Client: At the target site sits the conserved serine that bears an acyl carrier protein's phosphopantetheine arm. This acyl carrier protein is from Eubacteriales, and the binder is an antibody Fv.

Target: MNEKMERLLTILQDVNDEIDFAHERHMVDDGLIDSLELMKIIVALEEAYDVRIDAGEVEPENFNSAEAILALVNSCRKQV

Starting design: VH: QVQLKQSDAELVKPGASVKISCKASGYTSTLGFMHWVKQKPEQGLDWIGYIYPSTGRTKYNEKFKDKVTLTADKSSSTASMHLNSLTSEDSAVYFCKRTDFKDEYWGQGTTLTVSS VL: DILMTQSHKFMSTSVGDRVSITCKASQDIRGFVAWYQQKPGRSPKVLIYSASKRYTGVPDRFTGSGSGTDFTLTISNVQSEDLTDYFCQQQPSRVPTFGVGTKLELK

In silico complex, binder last:
């Protein structure tokens, strides 16, 4: 597990400590995260990474795993 | 355009059961959450719970857990809320609300009147 | 459950004025508050999420502010269509809860 993933997992666990973000692969698809948890995660990511995440441009697959979330964050940083 | 159409107003007697339905039409994602909300006159909104139609996963406000059952039928794009053992305290307007990951849509509301 | 308190059930204003509607949470909810507008006989409409972020299509005259326990919805340049009900909502707990609402009326 690399430093970037460890940082992300810490941020996500601060939002919700009941979800095993390190190992879940279908969090949205399986209904583990409700719609309001998704909005809280977005806010936390915007603050931690100093990025804008356009809710109109994201898809459920962007949040199904920590790997997908990290890829989304990285794509938002490149577009700045 | 996505629309949520709820079933018509209901007038029922105490002790009965009722089912309120919410049908999605237009372009919709299969991954949206269907929430239900109760509104009594001059009172705020009470969140009842949700169903996630893709898996059937539900989450309930504890105060409604013994009153309400949420179901969904993916083939008809319809979510339903069953209320049992009705009393006058159940008289309210009930809304369905769909939250796609990007968007929020509300049904028009269904008025339930429980009258002795 | 987290109690959301809107201390004013009614507020009077005039078209063109600036009005602020307040909401207080019974415990720290960081910035996890939304604001809804509801017109008579209609379903609620979300205006603000995460305390200060406007939903798409919401006019600039609606602004949200606050963090922790104290939150404000401000309407600048009030329009006649704004004279209706406003609710705050929180979602940091497992159960979303709403304020009882504030009705904005013509002075």
């Amino acid at each position: 597990m690399n430093e970037k993933m460890e940082r992300l997992l810490t941020i996500l666990q601060d939002v919700n400590d009941e979800i095993d973000f390190a190992h879940e692969r279908h969090m949205v698809d399986d209904g583990l995260i409700d719609s309001l948890e998704l909005m809280k995660i977005i806010v936390a990511l915007e603050e931690a990474y100093d990025v804008r995440i356009d809710a109109g441009e994201v898809e459920p697959e962007n949040f199904n795993s920590a790997e997908a979330i990290l890829a989304l964050v990285n794509s938002c940083r490149k577009q700045v | 355009q996505v629309q949520l159409k709820q079933s018509d107003a209901e007038l029922v007697k105490p002790g009965a059961s009722v089912k309120i339905s919410c049908k999605a039409s237009g372009y919709t994602s299969t991954l949206g959450f269907m929430h239900w909300v109760k509104q009594k006159p001059e009172q705020g909104l009470d969140w009842i719970g949700y169903i996630y139609p893709s898996t059937g996963r539900t989450k309930y406000n504890e105060k409604f857990k013994d009153k309400v059952t949420l179901t969904a039928d993916k083939s008809s794009s319809t979510a339903s809320m069953h209320l049992n053992s009705l009393t006058s305290e159940d008289s309210a307007v009930y809304f369905c609300k769909r939250t796609d990951f990007k968007d929020e849509y509300w049904g028009q509301g269904t008025t339930l009147t429980v009258s002795s | 459950d987290i109690l959301m308190t809107q201390s004013h059930k009614f507020m009077s204003t005039s078209v063109g004025d600036r009005v602020s509607i307040t909401c207080k949470a019974s415990q720290d909810i960081r910035g996890f508050v939304a604001w809804y507008q509801q017109k008579p006989g209609r379903s609620p409409k979300v205006l603000i999420y995460s305390a200060s972020k406007r939903y798409t299509g919401v006019p600039d005259r609606f602004t949200g502010s606050g963090s922790g326990t104290d939150f404000t919805l401000t309407i600048s340049n009030v329009q006649s269509e704004d004279l209706t009900d406003y609710f705050c909502q929180q979602q940091p707990s497992r159960v979303p809860t709403f304020g009882v609402g504030t009705k904005l009326e013509l002075k």

Consultant: All structures and outcomes here are computed predictions about the interface, not measurements. H: and L: mark the heavy and light chains, each numbered sequentially; target residues, like that serine, S35, have no prefix. Each round starts from the reference, the best design so far, and only improvements carry forward.

Client: H:F101 lies against L38, V58, E59, P60 and F63. What does H:F101L do?

Consultant: Predicted binding is reduced. No reliable pose emerges; in this background, the smaller leucine may cover that largely nonpolar patch less well.

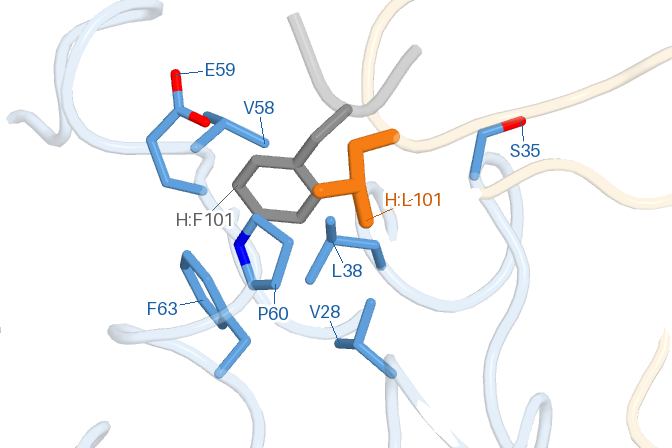
H:F101L near L38, V58, P60 and F63, with the old side chain gray, the new orange and target residues blue. In every panel, a dashed line is a polar contact in that particular model; only those that persist from model to model count as bonds in the text.

Client: What about H:F33L with L:K53D? The phenylalanine touches I33 and D34, and the lysine forms a salt bridge with E46.

Consultant: The pair is predicted to impair binding greatly, and its placement is uncertain. Aspartate could repel E46, but neither change is tested alone.

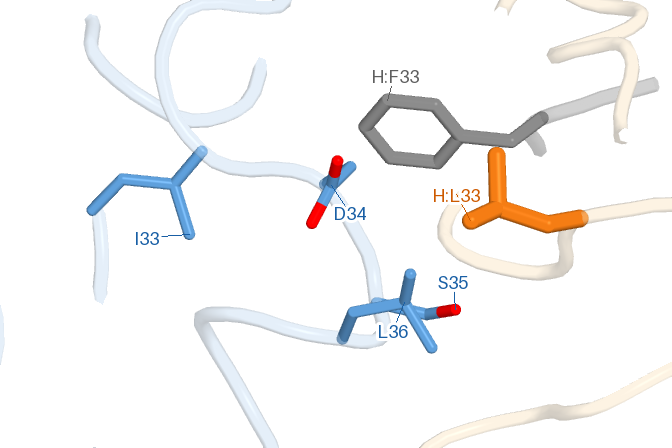
H:F33L beside I33, D34, S35 and L36.

Client: And H:H35Q, where the histidine has no consistent target contact?

Consultant: The predicted effect is strongly negative, with no dependable pose. Contacts don't explain it; the histidine may support the binding loops.

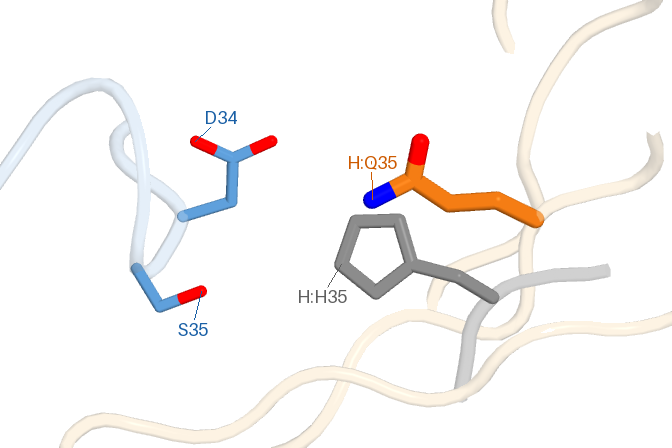
H:H35Q with D34 and S35.

Client: H:R57 and H:K102 hydrogen-bond to the backbones of G31 and G56, respectively. How do H:R57V and H:K102R fare together?

Consultant: Predicted binding is essentially unchanged. In a shifted pose, H:R102 forms salt bridges with E46 and D54 and bonds to the I53 backbone, while H:V57 only grazes D29 and G31, and H:Y52 leaves D30 and G31. Gains and losses plausibly cancel.

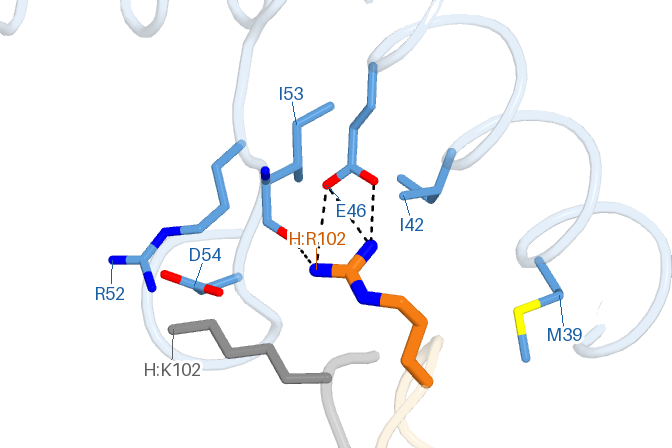
H:K102R near E46, I53 and D54, with the old binder laid onto the new pose.

Client: H:L31 rests on P60. What follows from H:L31G?

Consultant: It is predicted to destabilize the complex. The pose is unresolved, but glycine removes a nonpolar side chain and may loosen the loop.

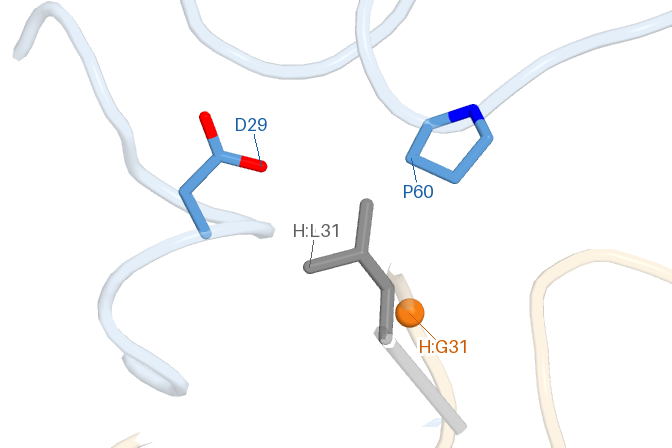
H:L31G near D29 and P60, overlaid on the earlier pose.

Client: What of L:Y49R, at a framework tyrosine touching M39?

Consultant: Predicted binding is sharply reduced, and no trustworthy pose results. A flexible, charged side chain probably substitutes poorly for a ring against methionine.

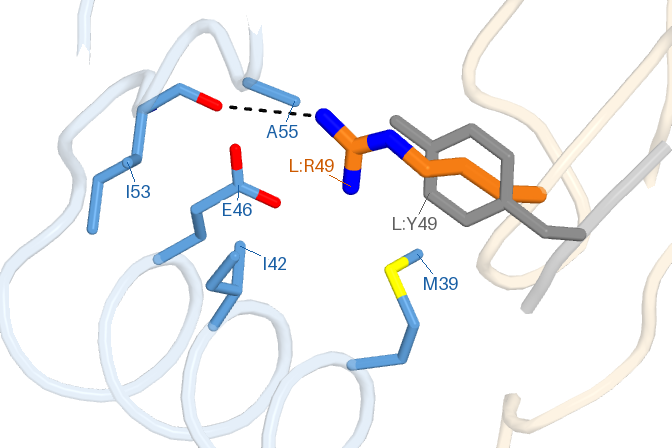
L:Y49R near M39, I42 and A55.

Client: The backbone of L:P92 hydrogen-bonds to K40. Does L:P92N matter?

Consultant: It is predicted to improve binding and enters the reference. The same backbone bond persists, so contacts offer no explanation; perhaps the loop settles more easily without proline's constraint.

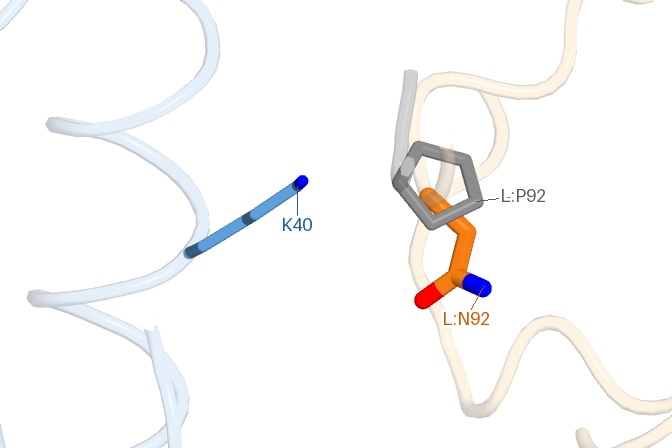
L:P92N beside K40.

Client: In this reference H:F33 lies against G31 and D34. What happens with H:F33E?

Consultant: The predicted effect is positive, and the change is kept. Glutamate fits against D34 and S35 and hydrogen-bonds to the serine's side chain and backbone. H:Y50 gains a bond to D34, though H:Y52 loses its hold on D29 and D30. The bonds to S35, which neither a phenylalanine nor a leucine side chain can make, seem to outweigh the like charge of D34.

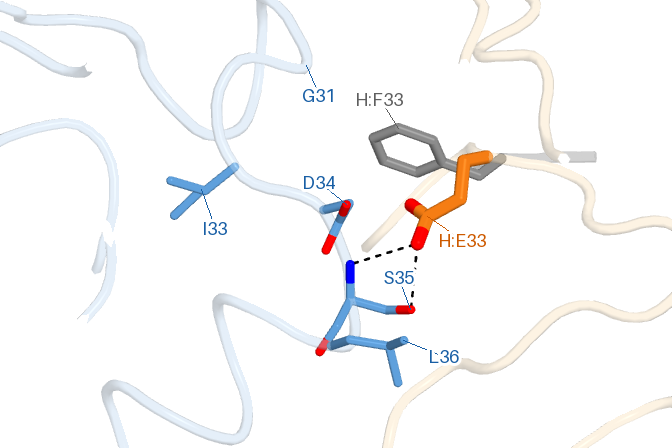
H:F33E near G31, D34 and S35.

Client: This round combines H:K59R and L:F32L. The lysine just brushes D34, while the phenylalanine contacts K40 and V43. The result?

Consultant: Together they are predicted to stabilize the complex, and both carry forward. H:R59 forms a salt bridge with D34, and L:L32 reaches M39 as well as K40 and V43. Elsewhere, L:K53 gains a bond to the I53 backbone and L:R94 loses a salt bridge with E18. Better charge pairing, better nonpolar fit or both could be responsible.

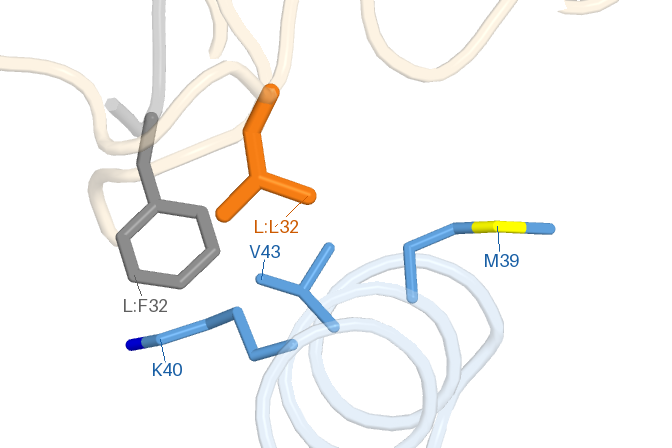
L:F32L with M39, K40 and V43.

Client: L:Y49 now touches A55 and hydrogen-bonds to its backbone. How does L:Y49K do?

Consultant: Predicted binding is reduced. Lysine finds no lasting contact, and L:K53 loses its bond to I53. As with arginine, a positive charge seems no replacement for the ring.

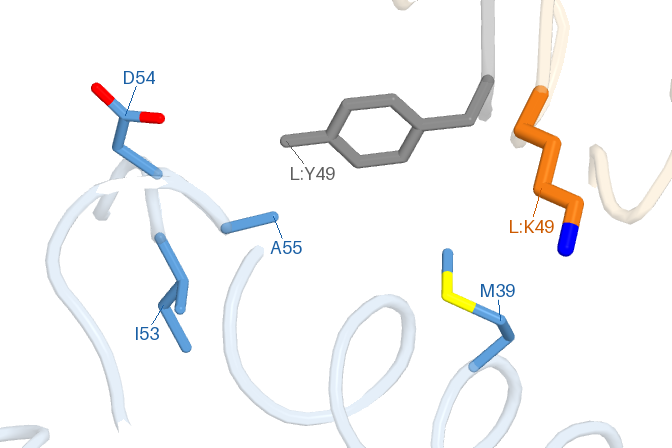
L:Y49K near M39, I53 and A55.

Client: Take H:Y52W with H:K102I. The tyrosine contacts G31 and bonds to the I33 backbone; the lysine scarcely reaches A55 and E59.

Consultant: The predicted effect is about neutral, so the reference stands. H:W52 covers G31, I33 and D34 without that hydrogen bond, and H:I102 nestles against L38, M39 and A55. The added packing may merely offset the lost bond.

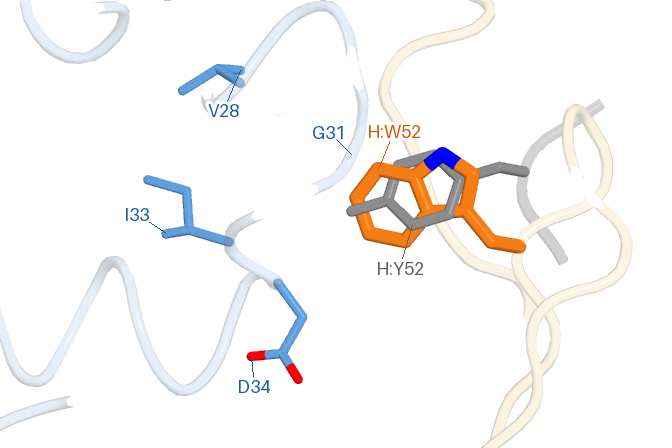
H:Y52W beside G31, I33 and D34.

Client: What if H:K102I comes with H:F101L? The lysine has those same faint contacts, and the phenylalanine meets L38, A55, V58, E59, P60 and F63.

Consultant: Predicted binding is improved, making this the reference. H:L101 retains L38, V58, E59 and P60, while H:I102 takes M39, A55 and V58. Two aliphatic side chains apparently share this patch well. H:F101L alone was unfavorable in the starting design, so its value probably depends on its neighbor or on the intervening changes.

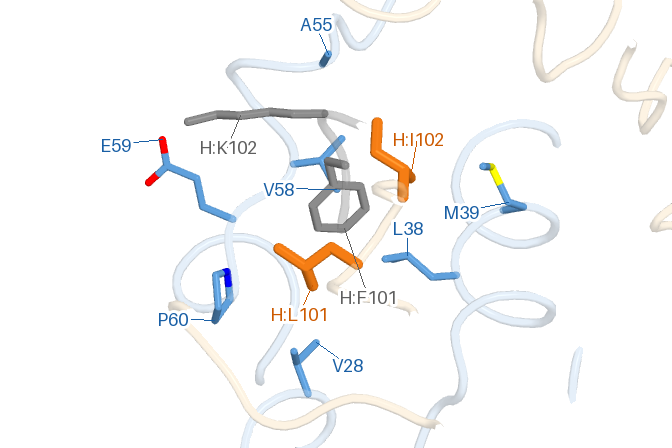
H:F101L and H:K102I near L38, M39, A55 and V58, with the old binder laid onto the new pose.

Client: H:R59 pairs with D34, and L:Q91 lightly touches L36, M39 and K40. What do H:R59K and L:Q91E give?

Consultant: They are predicted to impair binding. Lysine keeps the salt bridge and L:E91 sits against L36, so contacts reveal no obvious cause. Placing a charge beside leucine may be costly, or lysine may hold D34 less well.

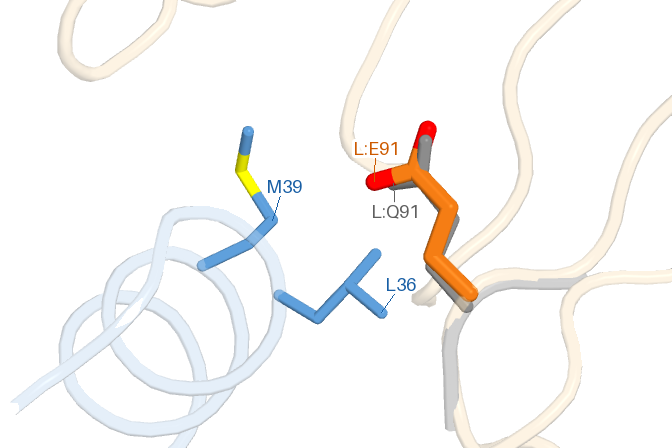
L:Q91E near L36 and M39.

Client: And H:Y52E plus H:L101T? The tyrosine lies on G31, the leucine on L38, V58, E59 and P60.

Consultant: A large destabilization is predicted, with no clear pose. Glutamate may be repelled by D29, D30 and D34, and threonine may be too small and polar for its patch; their shares can't be separated.

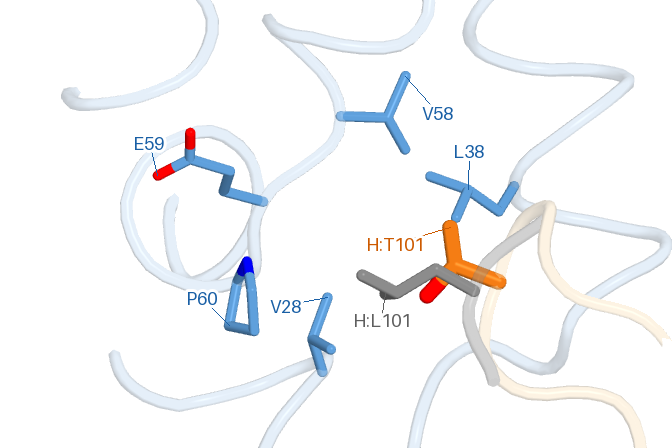
H:L101T near L38, V58 and P60, overlaid on the earlier pose.

Client: Suppose H:R59K accompanies L:K53L. The arginine bridges to D34, and L:K53 engages E46 and the I53 backbone.

Consultant: The predicted effect is negative. H:K59 hardly reaches D34, and L:L53 trades both polar links for contact with R52. L:Y49 picks up a bond to the I53 backbone, but that probably cannot repay the lost salt bridges.

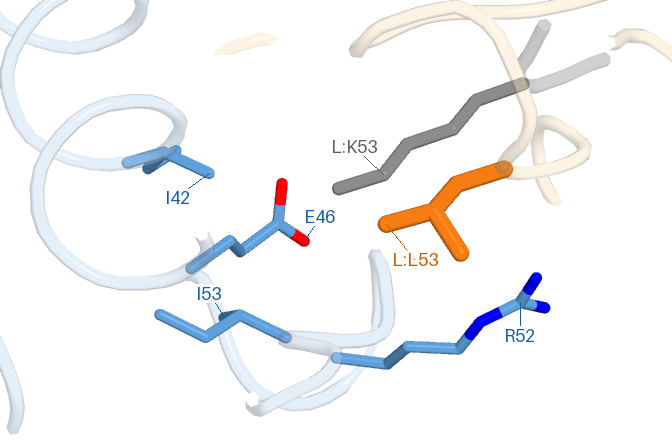
L:K53L near E46, R52 and I53.

Client: How about L:L32M with L:Y49P? Both original residues touch M39, and the leucine also meets K40 and V43.

Consultant: Predicted binding is reduced. Methionine keeps the leucine's partners, whereas proline only skims M39. Losing the tyrosine is the likelier cause, though this round doesn't isolate it.

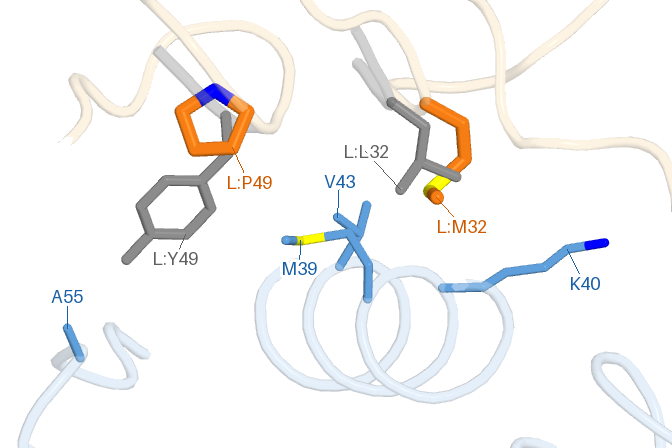
L:L32M and L:Y49P with M39, K40, V43 and A55.

Client: Which design is best overall?

Consultant: The one carrying H:F33E, H:K59R, H:F101L, H:K102I, L:F32L and L:P92N. Its predicted binding is greatly improved over the start, and its interface is modelled with confidence.

Final design: VH: QVQLKQSDAELVKPGASVKISCKASGYTSTLGEMHWVKQKPEQGLDWIGYIYPSTGRTRYNEKFKDKVTLTADKSSSTASMHLNSLTSEDSAVYFCKRTDLIDEYWGQGTTLTVSS VL: DILMTQSHKFMSTSVGDRVSITCKASQDIRGLVAWYQQKPGRSPKVLIYSASKRYTGVPDRFTGSGSGTDFTLTISNVQSEDLTDYFCQQQNSRVPTFGVGTKLELK

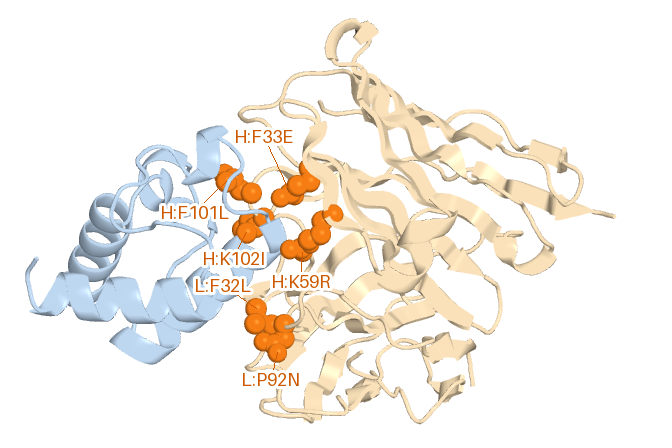
The whole final complex, with the target pale blue, the binder pale orange and side chains that differ from the start as orange spheres.

Client: So what does this target want from a binder?

Consultant: The predictions favor polar partners around D34 and S35: glutamate at H:33 to accept the serine's hydrogen bonds, and tyrosine at H:50 and arginine at H:59 for the aspartate. Across L38, M39, V43 and V58 they favor aliphatic side chains, with leucine at H:101 beside isoleucine at H:102, and leucine at L:32. Tyrosine suits L:49 against M39, lysine suits L:53 opposite E46, and asparagine is preferred to proline at L:92.

They disfavor basic residues at L:49, glycine at H:31 and glutamine at H:35, even though that histidine makes no steady contact. Paired changes also argue, less conclusively, against acids at H:52, L:53 and L:91, threonine at H:101, proline at L:49, and giving up the salt bridges to D34 and E46.